Q: The target is an AbiEi family antitoxin domain protein from a type IV toxin-antitoxin system of Holophagaceae. Its sequence is MVTQVIALMRERGVLRPMDLDQFGLPPGCLAQMYRRGLLERSGRGLYTLADGEWTEHHTLLEASRRVPNGIIGLLSALRFHELTLEMPHEVWMLVSRKARHPGVDYPVLRVFRCEPERLATGVIHPVIEGTPVPVTDVPRTVADCFKHRRQVGLDVAVQALKEALQRRLSTPADLAEAARQGRVWNLMRPYMEAIL

The starting minibinder is MEELLELVKQIEKDEKDFLDLLEFIKKDFEDSIKEAIEEKKSGRKVLQIVENYEQYVKDSTDNFLNDVEDTIIDMKEIIKEEMKKSGEGES

Where do they meet?

A: Two binder helices lie across a site rich in positive charge, including target R100, R110, R113, K147, R149, R150 and R183. Residues numbered up to 91 here are the binder's, and higher ones are the target's. All structures and changes in binding are predictions, not measurements. The reference is the best design so far, initially the starting one.

Q: Binder D14 forms a salt bridge with target R183, and E69 with R149 and R150. What do D14->L and E69->R do to predicted affinity?

A: They lower it sharply. L14 has no steady contact, and R69 puts positive charge beside R150. Lost bridges and added repulsion probably both matter.

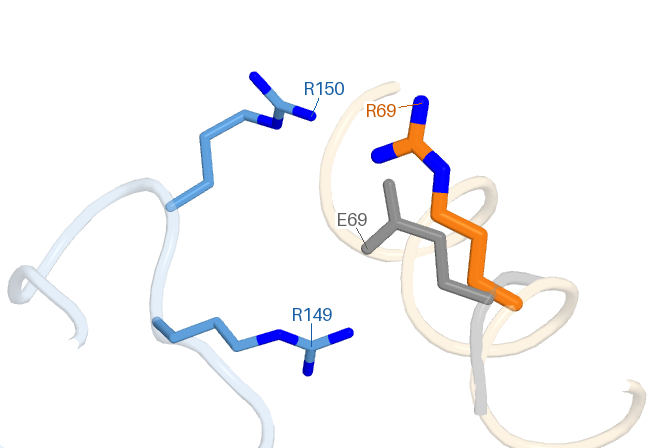
E69->R beside target R149 and R150, with the old side chain gray, the new one orange and target residues blue. In every panel, a dashed line is a polar contact in that particular model; the description keeps to bonds found in a majority of the models.

Q: D70 bridges to target K147 and R149, while I73 rests against N186 and L187. Assume D70->I and I73->S. Is binding predicted to drop?

A: Yes. I70 touches L187 but cannot pair with a charge, and the small S73 loses steady contact. The new packing apparently cannot repay those losses.

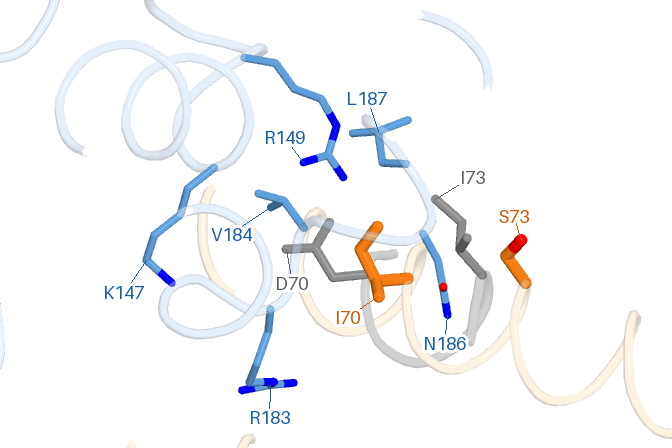
D70->I and I73->S with target K147, R149, N186 and L187.

Q: K45 bridges to target D105, Q48 grazes V104 and D105, Q55 grazes R110, and L65 lies against R150. Do K45->R, Q48->K, Q55->D and L65->Y make the association less stable?

A: Yes, the modelled association is less stable. R45 and Y65 keep their partners, K48 only brushes D105, and D55 has none. Elsewhere, D59 loses contact with F112 and Q151, which may contribute, but no single culprit emerges.

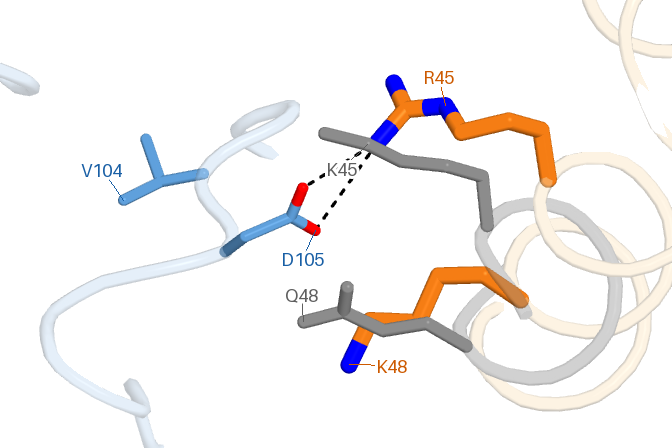
K45->R and Q48->K near target V104 and D105.

Q: D31 brushes target R100, N52 and D74 hydrogen-bond to H101 and N186 respectively, and D62 leans on R150. Do D31->S, N52->D, D62->T and D74->L make the binder stickier?

A: No, it is predicted to be much less sticky. S31 and D52 keep similar contacts and T62 adds Q151, but L74 cannot hydrogen-bond to N186. The D67–R183 and D70–K147 bridges also vanish, so the harm may lie around that charged cluster.

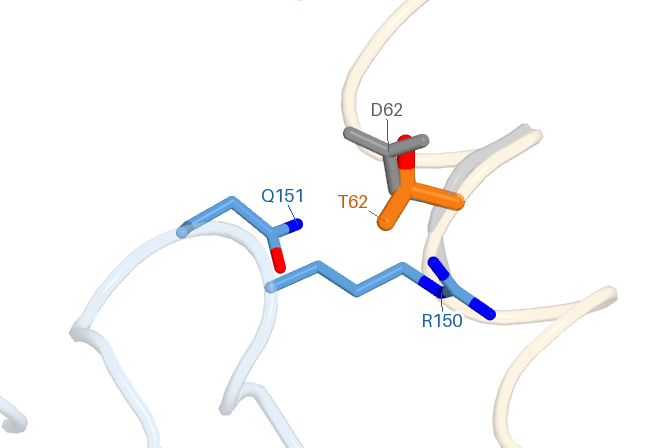
D62->T with target R150 and Q151.

Q: Q10 touches target R183, and Y56 sits against H101, V111 and R113, hydrogen-bonding to the last. D62 meets R150, and E69 bridges to R149 and R150. What do Q10->H, Y56->W, D62->Q and E69->K do to affinity?

A: They reduce predicted affinity, and the binder shifts. W56 lies along residues 97–100 and R113, H10 and Q62 make only glancing contacts, and K69 faces the like-charged R150. Tryptophan's bulk and the reversed charge are both plausible causes.

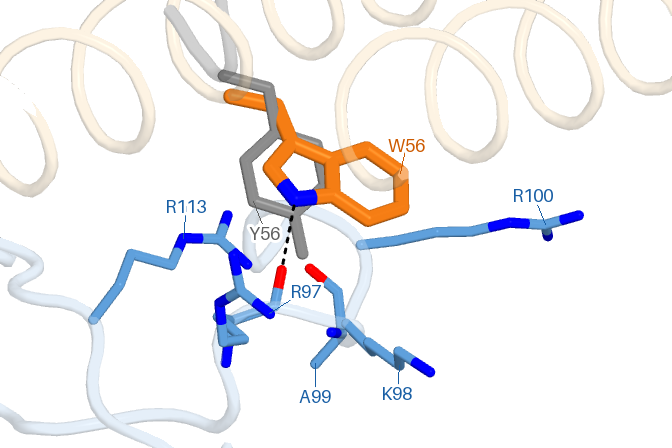
Y56->W with target R97, K98, A99, R100 and R113, the old binder laid onto the new pose.

Q: Q48 grazes target V104 and D105, D67 bridges to K147 and R183, T71 brushes R183, and E90 has no partner. Is a design with Q48->F, D67->P, T71->S and E90->L worse at binding than the reference?

A: Yes, far worse in the prediction. F48 packs against D105, S71 hydrogen-bonds to R183, and L90 stays free. P67 is the likeliest problem, since it gives up its bridges and proline tends to disrupt a helix.

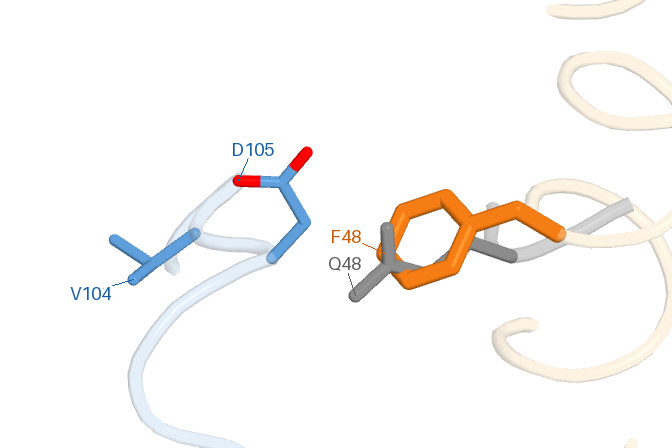
Q48->F near target V104 and D105.

Q: D20 has no steady partner, Y56 contacts target H101, V111 and R113, D70 bridges to K147 and R149, and D74 bonds to N186. Tell me what D20->E, Y56->K, D70->R and D74->E do to affinity.

A: Predicted affinity falls steeply. The binder's placement is too uncertain to describe new contacts. Repulsion is a reasonable guess, as K56 and R70 bring positive charge to positions that faced target arginines.

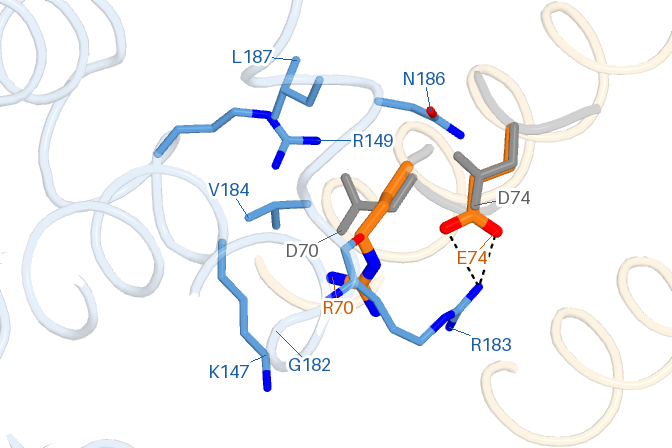
D70->R and D74->E with target K147, R149 and N186.

Q: D20 is free, D31 brushes target R100, Q48 grazes V104 and D105, and E69 bridges to R149 and R150. With D20->E, D31->E, Q48->R and E69->D, is binding predicted to drop?

A: No, it is predicted to stay about level. E20 remains free, E31 still brushes R100, and R48 grazes V108. The shorter D69 bridges only to R150, suggesting that charge matters more here than reach.

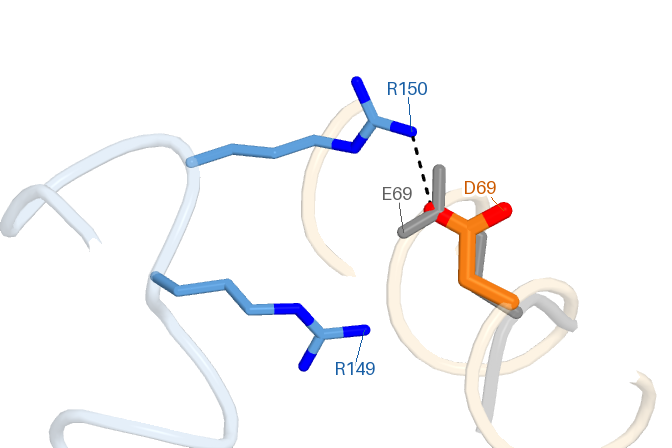
E69->D with target R149 and R150.

Q: D20 lacks a partner and L65 rests on target R150. Do D20->N and L65->F make the association less stable?

A: No, computed stability is about the same. N20 stays free and F65 also rests on R150, whose long side chain seems to accept either nonpolar neighbor.

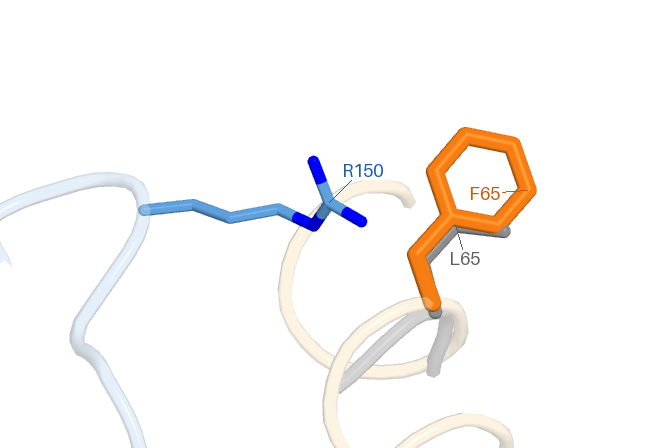
L65->F against target R150.

Q: L21 skims target R97 and R113, and E35 bridges to R100. Do L21->I and E35->D make the binder stickier?

A: No, it is predicted to be about equally sticky. I21 skims R97, D35 loses the bridge, and Y56 loses R113. A new bridge from D17 to R97 may compensate.

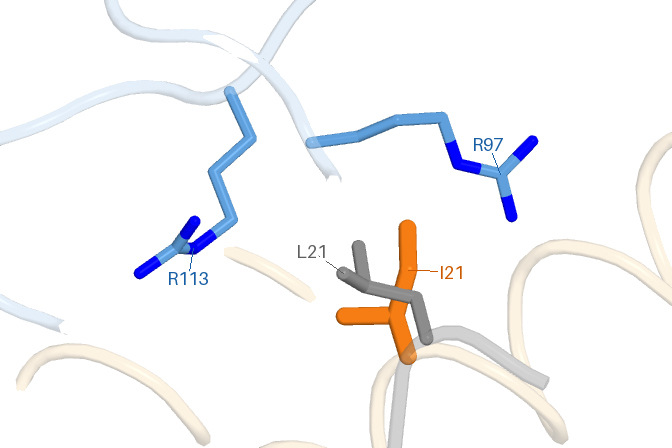
L21->I near target R97 and R113.

Q: Q10 touches target R183, F24 lies on A99, D31 brushes R100, and E35 bridges to it. What do Q10->E, F24->Y, D31->Q and E35->F do to affinity?

A: They reduce it in the prediction. E10 bridges to R183 and Y24 hydrogen-bonds to the H101 backbone, but Q31 and F35 have no steady contacts. D14 and D67 lose their bridges to R183, and D28 its bridge to R100, probably outweighing the gains.

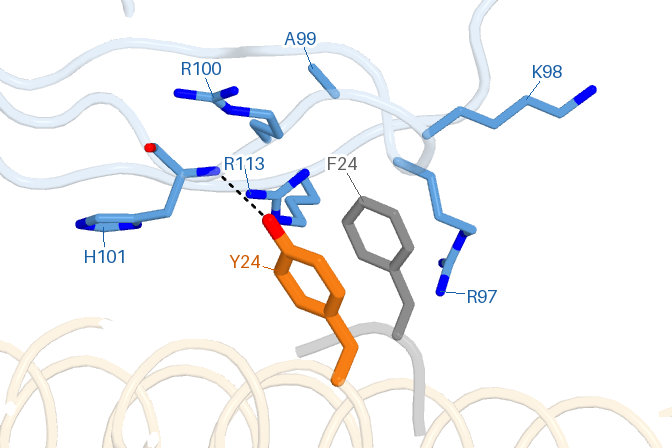
F24->Y with target A99, R100 and H101.

Q: D14, E35 and K45 bridge to target R183, R100 and D105 respectively, while D17 sits near the like-charged E115. Is a design with D14->R, D17->E, E35->R and K45->T worse at binding than the reference?

A: Yes, it is predicted to be worse. R35 and T45 lose their partners, and E17 remains near E115. R14 faces R183, which loses Q10 and D67 as well, so repulsion there is a likely contributor.

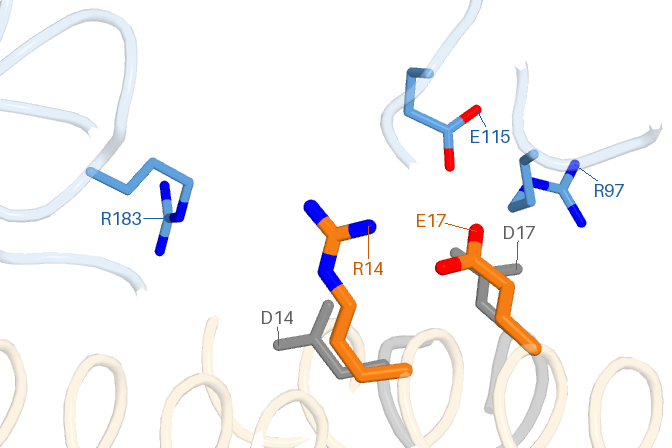
D17->E and D14->R with target R97, E115 and R183.

Q: K45 bridges to target D105, Q48 grazes V104 and D105, Y56 contacts H101, V111 and R113, and D62 leans on R150. Tell me what K45->P, Q48->L, Y56->F and D62->L do to affinity.

A: They raise predicted affinity, and this design becomes the reference. L48 packs against D105, and L62 against R150 and Q151. F56 keeps H101 and R113 without the hydrogen bond, while P45 has no partner. Better nonpolar packing may outweigh the lost polar bonds, though no substitution can be credited alone.

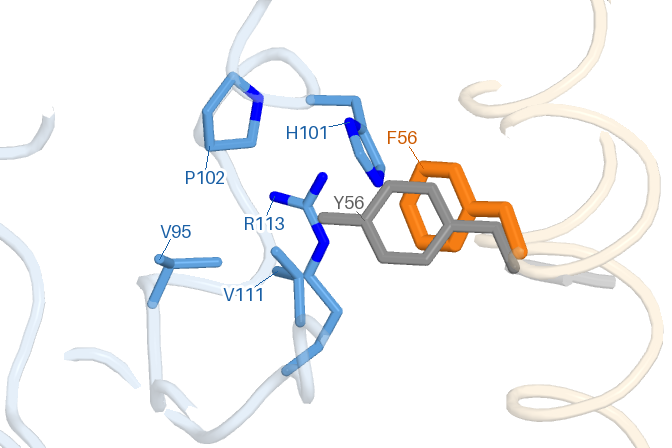
Y56->F with target H101, V111 and R113.

Q: L21 now skims target R97, and F56 lies against H101 and R113. Assume L21->M and F56->E. Is binding predicted to drop?

A: No, it is predicted to rise, so both carry into a new reference. The flexible M21 packs against R97 and R113, while E56 keeps H101 and bridges to R113. Methionine's reach and the matched charge could each help.

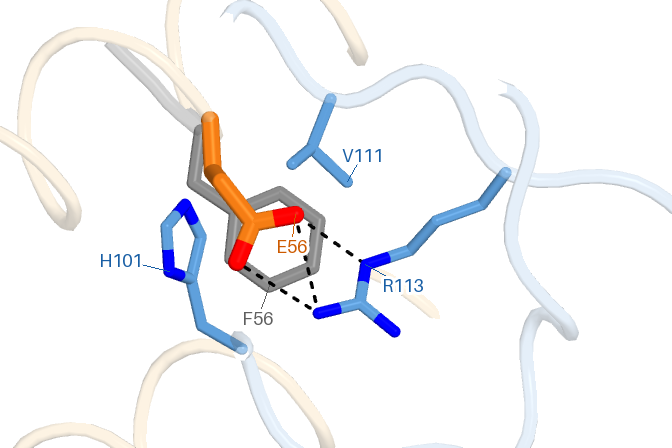
F56->E with target H101, V111 and R113.

Q: F24 rests on target K98 and A99, and D59 bridges to R110 while contacting F112 and Q151. E69 bridges to R149 and R150, and D70 to K147 and R149. Do F24->L, D59->E, E69->F and D70->N make the association less stable?

A: Yes, much less stable in the model. L24 merely brushes R97, while E59 keeps its partners. F69 lies on R150 and N70 hydrogen-bonds to R149, but neither is charged. Losing their salt bridges probably accounts for much of the drop.

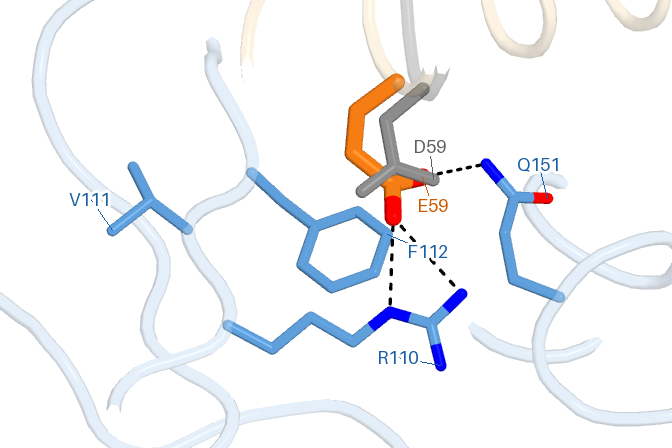
D59->E with target R110, F112 and Q151.

Q: Which design is best overall?

A: The one combining L21->M, K45->P, Q48->L, Y56->E and D62->L. It is predicted to bind far better than the start, with a confidently modelled interface. Its sequence is MEELLELVKQIEKDEKDFLDMLEFIKKDFEDSIKEAIEEKKSGRPVLLIVENYEQEVKDSTLNFLNDVEDTIIDMKEIIKEEMKKSGEGES

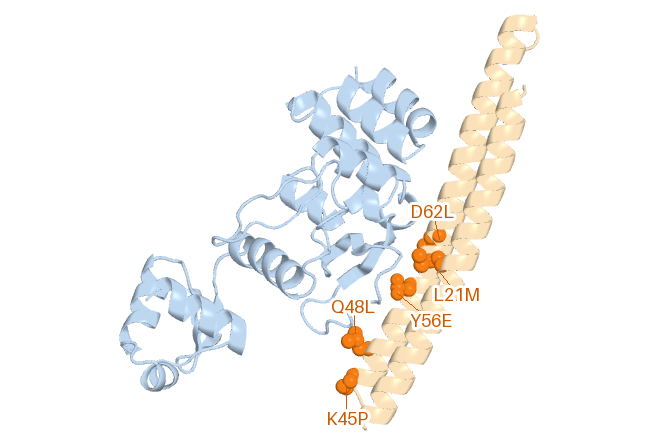
The final complex, with the target pale blue, the binder pale orange and side chains that differ from the start as orange spheres.

Q: What does this target want from a binder?

A: The predictions favor acids facing its basic residues: binder D67, D70 and an acid at 69 for target K147, R149, R150 and R183, with D14 also pairing with R183. D28, E56 and D59 meet R100, R113 and R110, while N52, N66 and D74 supply hydrogen bonds.

They also favor nonpolar packing around those charges, from M21, F24, L48, L62, I73 and leucine or phenylalanine at 65. Position 20 seems tolerant, and the bridges from 35 and 45 appear dispensable.

They disfavor positive charge at 14, 56, 69 or 70, uncharged residues at 14, 69 or 70, and proline at 67. Since substitutions always come in groups, these preferences are inferred from the pattern across designs.